Antibody Fv variants against a carrier domain-containing protein

A lone histidine, the only one in the target, sits on a helix among hydrophobic and charged neighbours at the site considered here. The target is a carrier domain-containing protein from the Rhizobium/Agrobacterium group, possibly a single domain of it. Every structure and binding effect below is computed, and none is measured.

Target sequence: MLDVRSIIRFSLEQSGLGPTRIAEVLAGSQMFGATGILNSLELVHFVARLSEELNIDVFTFMSDLDITSSTAFQSIDDLSRFIESKVNRAA

Starting Fv: VH: EVKLEESGGGLVQPGGSMKLSCAASGFTFSDQAMNWVRQSPEKGLEWVAEIRNKAQNYAIYYAESVKERFTILRDDSKSSVYLQMNSLRAEDTGIYYCSRAIEIPDYGISLGMDVWGAGTTVTVSS VL: DIQMTQSPTSLSASVGETVTITCRTSENVFLFFTWYQQKQGKSPQVLVYNADNLGDGVPSRFSGSGSGTQYSLKINSLQPEDFGTYYCQHIGEYSTTFGGGTKLEIK

A model of the two together, with the target as the first chain:
């Protein structure tokens, strides 16, 4: 059973964010965008770590993200649903 | 203090060969991917080749325009990257820069090129 | 193959003006986008990498933005040292491509 939210938390911890910003993300704050917790460099680092933890090729994973619509990064719940849809289809 | 210095350019006839060198200093060369980029008035900036570090198995990539004619090499013990150019054509004329990739640590993902040399000029002409 | 369209090819502006240079890609490039400045007779220097991160020592009057297939470089309050040629770059896994360049000239 894959625990997507635990993987997200671990990936945030490993990407160099401090505990306050991690807590804000885990509470549902917008992750990326004008008011997002992560800047673009932090986001790319986080996505790279996340792809490593999920054992998915990083460029394939990023190509499946729709950064223009930003729906996956509006909240941790949105990102969790995106990840679950990709992992469950691959399985 | 971070510096890249190219050498080896000059005049060469079509069909000839030439080897460019790039000496690096001021950073841990063996941890970095390195690139060659050339520039001409007709084409502007044109990426030529990349060689990645040991952690990425020294993976090598070439632009289609130079594939099978050019060879990129590195020598980590000399902090140097090289470009062997064979079967040179007039369109290979330009200024050749070596550059250091900006990378996400531990992942080998390039974000661009932060350090460039001053360049060495290659002229392929009869 | 990813095609890059950089516009305008040339631009005349006065000191103190604000200008914007744009690059469009044929496919989404997920923030793997970088801008360079090249002054005449010099090598390129990174300005903005990963779409919106300023390079070391780059003045804050430079800013990058964009996502997907469109990326822009904005220069607020032009200074005399800002005139030169600007290039965008897309970075892929196996290759990279530069835009055709924008020559920024004093009006």
């Amino acid at each position: 059973m894959l625990d997507v939210r635990s993987i997200i938390r671990f990936s945030l911890e490993q990407s160099g964010l401090g505990p306050t910003r991690i807590a804000e993300v885990l509470a549902g704050s917008q992750m990326f965008g004008a008011t997002g917790i992560l800047n673009s460099l932090e986001l790319v680092h986080f996505v790279a770590r996340l792809s490593e933890e999920l054992n998915i090729d990083v460029f394939t994973f990023m190509s499946d993200l729709d950064i223009t619509s930003s729906t996956a990064f509006q909240s941790i719940d949105d990102l969790s649903r995106f990840i679950e849809s990709k992992v469950n289809r691959a399985a | 203090e971070v510096k890249l210095e190219e050498s080896g350019g000059g005049l060469v006839q079509p069909g000839g060969s030439m080897k460019l060198s790039c000496a690096a200093s001021g950073f841990t060369f063996s941890d970095q991917a390195m690139n060659w980029v050339r520039q001409s008035p007709e084409k502007g900036l044109e990426w030529v080749a990349e060689i990645r570090n040991k952690a990425q198995n020294y993976a090598i990539y070439y632009a289609e325009s130079v594939k099978e004619r050019f060879t990129i090499l590195r020598d980590d013990s000399k902090s140097s990257v090289y470009l062997q150019m064979n079967s040179l054509r007039a369109e290979d004329t330009g200024i050749y820069y070596c550059s250091r990739a900006i990378e996400i640590p531990d992942y080998g993902i390039s974000l661009g090129m932060d350090v460039w040399g001053a360049g060495t000029t290659v002229t392929v002409s009869s | 193959d990813i095609q890059m369209t950089q516009s305008p090819t040339s631009l005349s502006a006065s000191v103190g003006e604000t200008v914007t240079i744009t690059c469009r890609t044929s496919e989404n490039v997920f923030l793997f986008f970088t801008w360079y400045q090249q002054k005449q007779g010099k090598s390129p220097q990174v300005l903005v990498y990963n779409a919106d991160n300023l390079g070391d020592g780059v003045p804050s009057r430079f800013s990058g933005s964009g996502s997907g297939t469109q990326y822009s470089l904005k220069i607020n309050s032009l200074q005399p040292e800002d005139f030169g040629t600007y290039y965008c770059q897309h970075i892929g896994e196996y290759s990279t491509t530069f835009g055709g360049g924008t020559k920024l000239e004093i009006k």

Binder residues are marked VH or VL and numbered sequentially along each chain, not by an antibody scheme. The starting Fv, which has no reliable placement on the target, is the first running best.

The first variant combines VH L111F in CDR-H3 with VL F30I and L31S in CDR-L1, and predicted affinity falls. One loop gains a ring while the other loses hydrophobic bulk. Neither design docks convincingly, so contacts cannot explain the drop, and the start is retained.

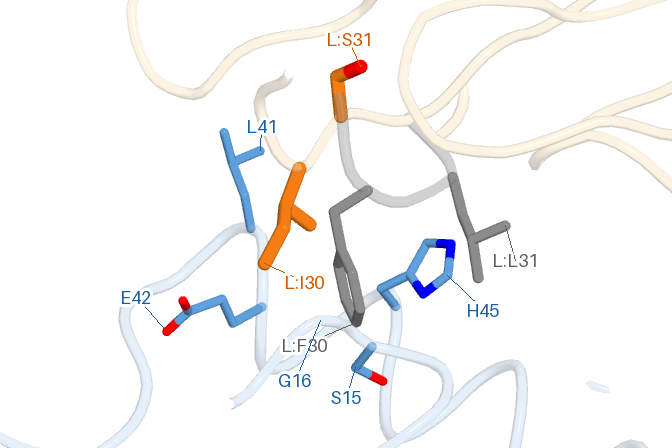
VL F30I and L31S near target L41, E42 and H45, with the old binder laid onto the new pose (old side chains gray, new orange, target blue). Throughout, dashed lines are the polar contacts of just the one model drawn; the text follows the consensus of the predictions, so the two can differ.

With VH I104S and Y107L in CDR-H3, plus VL F30I, the Fv is less likely to bind, by the model. Two aromatic side chains become aliphatic and an isoleucine becomes small and polar. The placement remains uncertain, leaving the cause open, and the swaps are dropped.

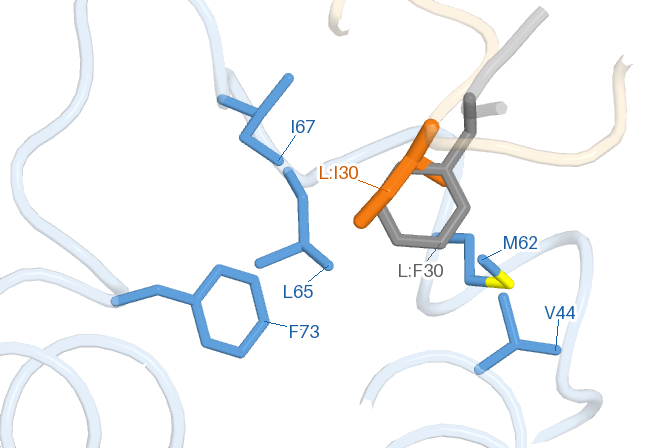
VL F30I beside target V44, M62 and L65.

VL N53F, alone in CDR-L2, leaves predicted affinity about level. The new ring lies against target L41, a reasonable hydrophobic pairing that brings no clear advantage. The start remains the running best.

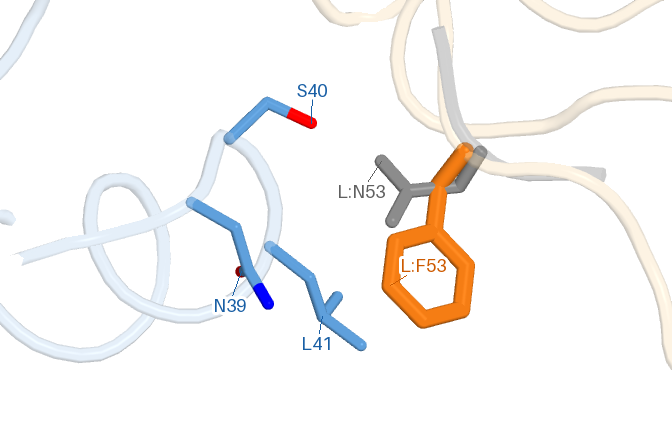
VL N53F beside target N39, S40 and L41.

Next comes VH Y107F, and predicted affinity rises. The Fv now has a defined placement, with the ring against target H45, A48, R49 and E52 along one helix face. Only a hydroxyl has gone, so a plain ring may, in this background, settle more easily on the alanine and the carbon portions of its neighbours. This variant becomes the running best.

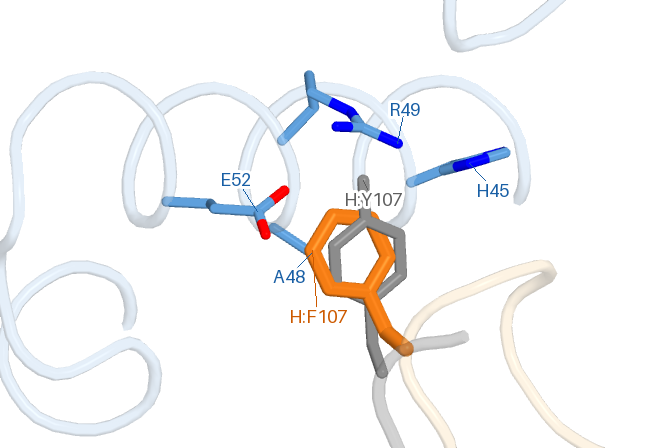
VH Y107F with target H45, A48, R49 and E52.

Pairing VL N50V in CDR-L2 with VL E93W in CDR-L3 makes little difference to predicted affinity. Valine keeps the backbone hydrogen bond to target S40 but trades asparagine's bond to the target L41 backbone for nonpolar contact. Tryptophan removes a negative charge near target D57 and still touches target F59. Gains and losses may cancel, and neither swap is kept.

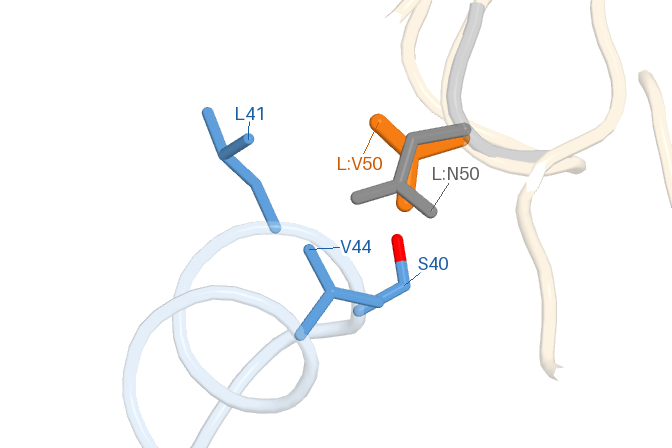
VL N50V among target S40, L41 and V44.

VH Q32S in CDR-H1, together with VH F107Y, lowers predicted affinity. Tyrosine keeps the helix contacts and adds a hydrogen bond to target E52, while VH position 32 has no lasting contact either way. Elsewhere, VH D106 loses its salt bridge to target R49, and VL N50 lets go of target L41 and V44. Those losses may outweigh the new bond, and VH F107 stays.

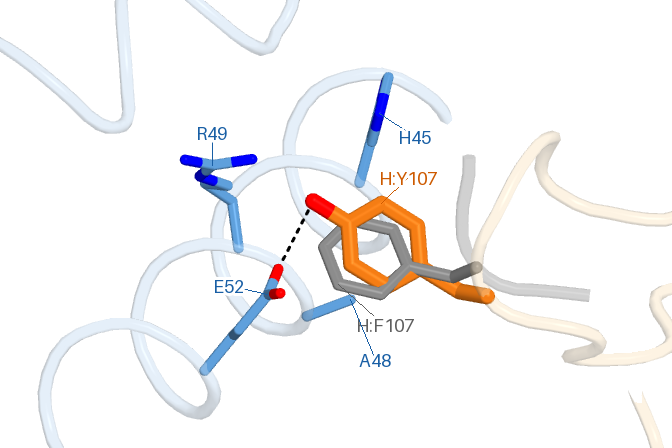
VH F107Y with target H45, A48, R49 and E52.

A variant carrying VL V29I, D52F and E93R holds predicted affinity roughly steady. In CDR-L2, VL F52 gives up aspartate's hydrogen bond to target S40 and rests against target F32 and S40. VL R93 turns the like-charge pairing with target D57 into a salt bridge, and VL I29 makes no consistent contact. The chemistry looks favorable, but VL N28 and F30 lose touch with target D66, and the running best is unchanged.

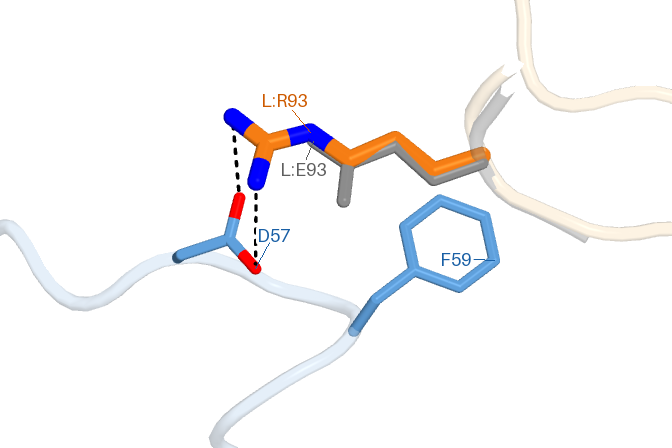
VL E93R beside target D57 and F59.

VH P105V with VL N53L sends predicted affinity sharply down. In the running best, the proline touches target H45 and the asparagine hydrogen-bonds to target S40; the variant has no dependable placement. Proline restricts the backbone and may hold CDR-H3 in shape, though either swap could be responsible. Both are discarded.

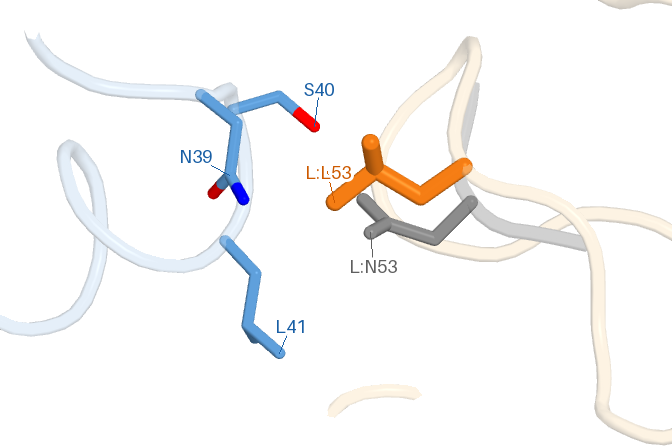
VL N53L near target N39, S40 and L41, with the variant laid onto the earlier design's pose.

Combining VH P105S and VL F30I makes the Fv far less likely to bind, by the model. Besides the proline, this removes a ring that reaches target V44, V47, M62, L65 and D66. A shorter, branched isoleucine may not span that largely hydrophobic patch. The docking becomes uncertain and the pair is set aside.

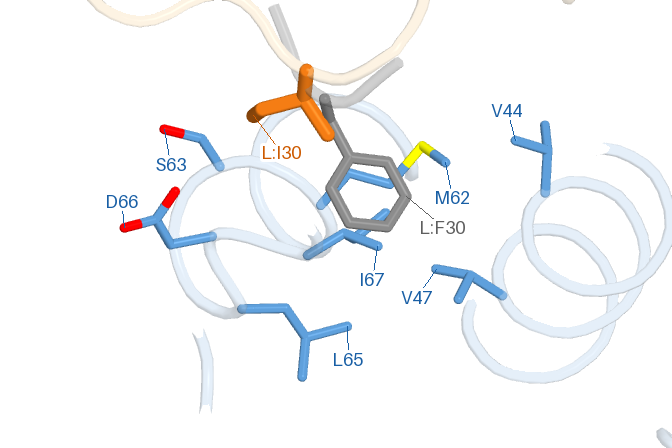
VL F30I among target V44, V47, M62, L65 and D66.

VH P105N, again with VL F30I, also gives a large fall in predicted affinity and is not kept. The defined placement disappears once more. Valine, serine and asparagine have now fared alike at VH 105, which suggests that the proline matters, although none of these variants changes it alone.

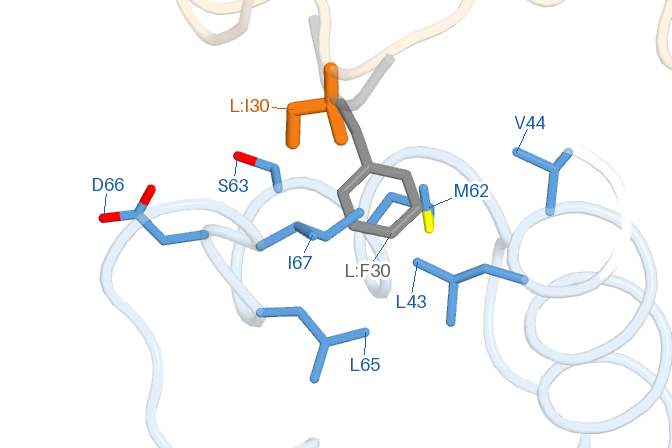
VL F30I among target L43, V44, M62 and L65.

With VL N28G, V29I and E93R, predicted affinity stays about the same. Arginine again bridges to target D57, while the two CDR-L1 positions make less contact with target D66. VH F107 loses target H45, and VL N50 loses its contacts with target L41 and V44, which may offset the new charge pair. None of the swaps is carried forward.

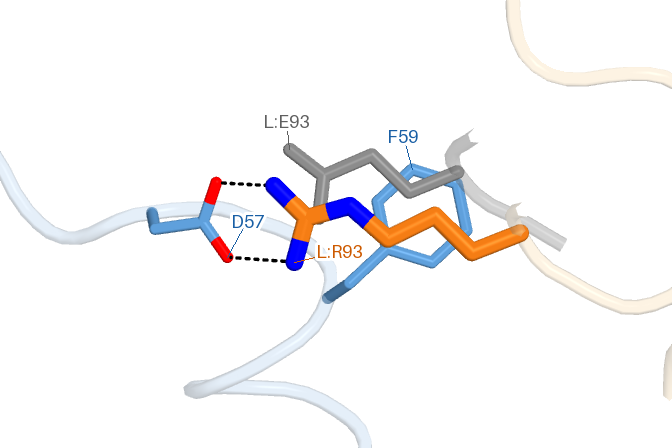
VL E93R next to target D57 and F59.

When VH F107P accompanies VL F30I, predicted affinity falls. The rings facing target A48 and M62 are both removed, and no trustworthy placement remains. Proline offers less surface than phenylalanine and could also bend CDR-H3, but the effects of the two swaps cannot be separated. The running best stands.

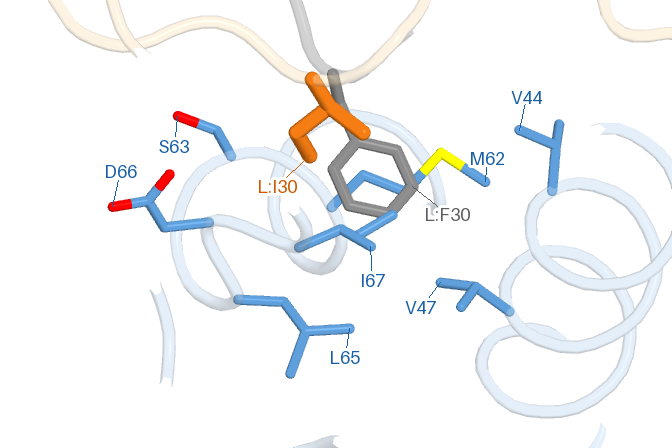
VL F30I near target V44, V47, M62 and D66.

VL E93R on its own produces a steep fall in predicted affinity and is dropped. Replacing a negative charge near target D57 with a positive one looks sensible, yet the Fv no longer docks reliably. The contacts do not explain this, and the earlier level results suggest that the arginine depends on the swaps around it.

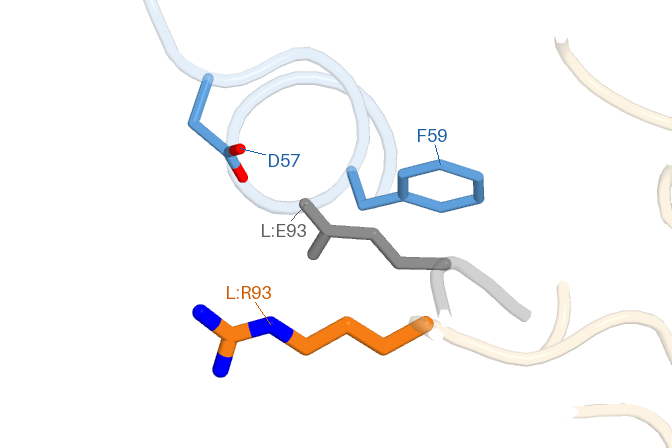
VL E93R near target D57 and F59, with the variant laid onto the earlier design's pose.

VL N28G, D52F and E93R together make the Fv more likely to bind, by the model. VL R93 forms the salt bridge with target D57 and touches target F59, VL F52 lies against target F32 and S40, and VL N50 gains a hydrogen bond to target S40. Glycine only grazes target D66, where asparagine made fuller contact. Each swap has appeared before without a gain, so the benefit seems to belong to the combination, or to leaving out VL V29I. All three enter the running best.

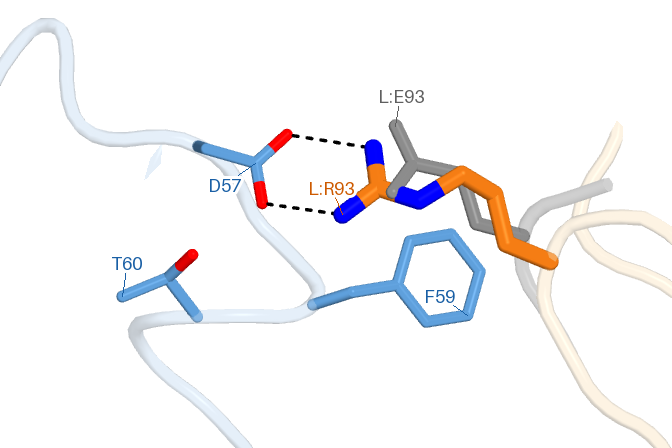
VL E93R with target D57, F59 and T60.

VH F107M paired with VL N53I raises predicted affinity. Methionine keeps the ring's contacts with target H45, A48 and R49 but not E52. Isoleucine trades the hydrogen bond to target S40 for contact with target N39 and L41. VL F30 gains target L43 and V47, while VH D106 loses its bridge to target R49 and VH I109 leaves target V58. Added hydrophobic contact may outweigh the lost polar bonds, and both swaps are kept.

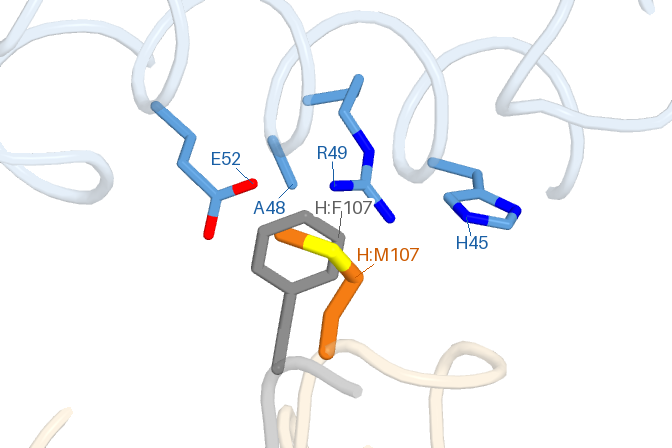
VH F107M with target H45, A48, R49 and E52.

With VH M107Y and, in CDR-L3, VL I91P, predicted affinity rises. Tyrosine lies on target A48 and E52 and hydrogen-bonds to target R49 and E52, bonds that methionine did not make. VH I109 gains target F59, while VH 105 and 107 leave target H45 and VL F30 loses target L43 and V47. VL 91 has no lasting contact before or after, so any effect of the proline may come through loop shape. Tyrosine did less well in earlier designs, suggesting that its value depends on the background. The pair joins the running best.

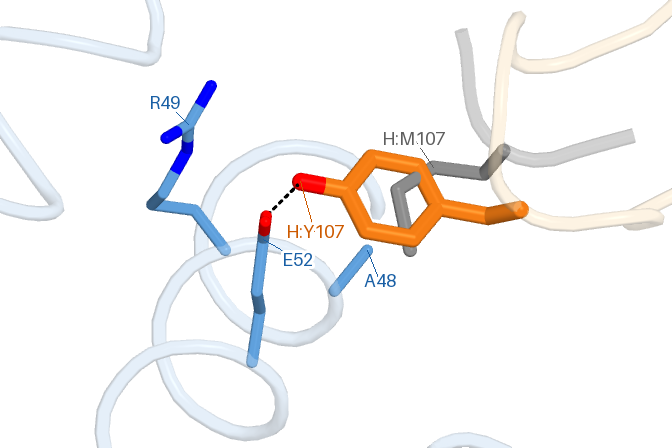
VH M107Y with target A48, R49 and E52, with the old binder laid onto the new pose.

VL G28F with VL F30Y leaves the Fv less likely to bind, by the model. Tyrosine keeps the contacts with target M62 and D66 and adds a hydrogen bond to target S63, while the ring at VL 28 merely brushes target D66, as glycine did. The contacts do not account for the fall; losing glycine's flexibility is one possibility. Neither swap is retained.

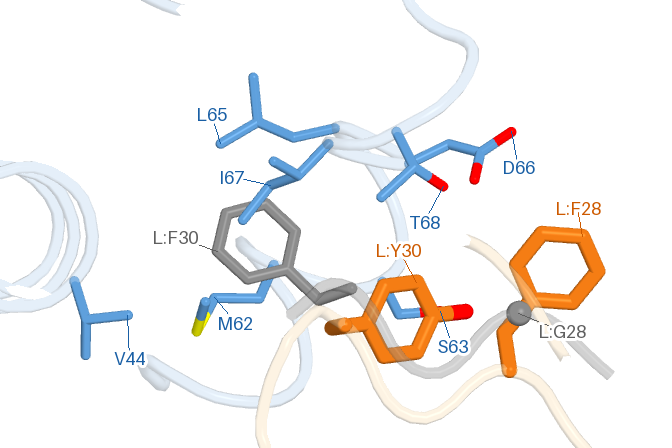
VL F30Y and G28F near target M62, S63 and D66.

For VH G108M and L111I in CDR-H3, predicted affinity falls. Methionine loses glycine's faint contact with target F59, and isoleucine skims target L41 just as leucine did. VH Y107 and VL F30 actually gain contacts, so the cost may instead lie in how a new side chain and a branched one shape the loop. The running best holds.

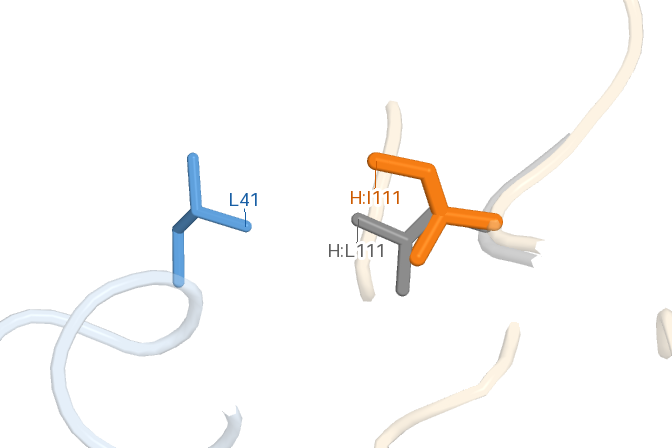
VH L111I beside target L41.

The best design overall carries VL N28G, D52F, N53I, I91P and E93R, with VH 107 back at its original tyrosine. Its predicted affinity is far above that of the start, and its modelled interface is well defined.

Final Fv: VH: EVKLEESGGGLVQPGGSMKLSCAASGFTFSDQAMNWVRQSPEKGLEWVAEIRNKAQNYAIYYAESVKERFTILRDDSKSSVYLQMNSLRAEDTGIYYCSRAIEIPDYGISLGMDVWGAGTTVTVSS VL: DIQMTQSPTSLSASVGETVTITCRTSEGVFLFFTWYQQKQGKSPQVLVYNAFILGDGVPSRFSGSGSGTQYSLKINSLQPEDFGTYYCQHPGRYSTTFGGGTKLEIK

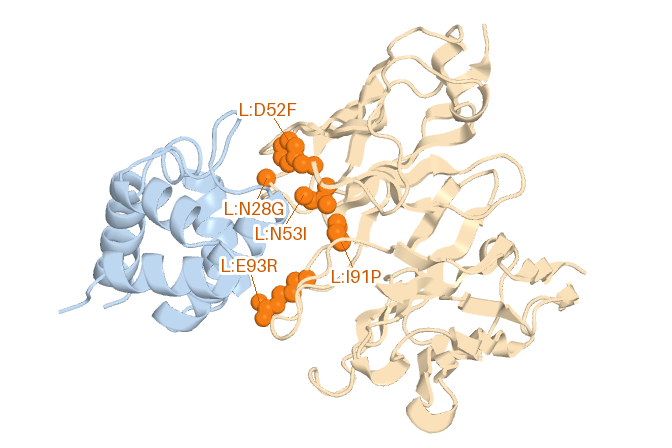
The whole final complex, with the target pale blue, the binder pale orange and the side chains that differ from the start as orange spheres.

The predictions favor a hydrophobic centre, with VH I104 and I109 and VL F30 and F32 together covering target V44, F59 and M62. Beside it, VH 107 suits a sizeable side chain lying over target A48: phenylalanine, methionine or tyrosine, depending on the background, with tyrosine also able to bond to target R49 and E52. In CDR-L2, the favored arrangement has VL N50 hydrogen-bonding to target S40, an aromatic VL 52 against target F32 and an isoleucine at VL 53 against target L41. Arginine at VL 93 pairs with target D57, but is favored only in company with VL G28 and F52.

The predictions also favor keeping the prolines and glycines that probably shape the loops: VH P105 and G108, and VL G28 and P91. They argue against shrinking VL F30 to isoleucine, although that swap, like those at the loop-shaping positions, is never tested alone. An extra hydrogen bond or salt bridge does not by itself guarantee higher predicted affinity against this target.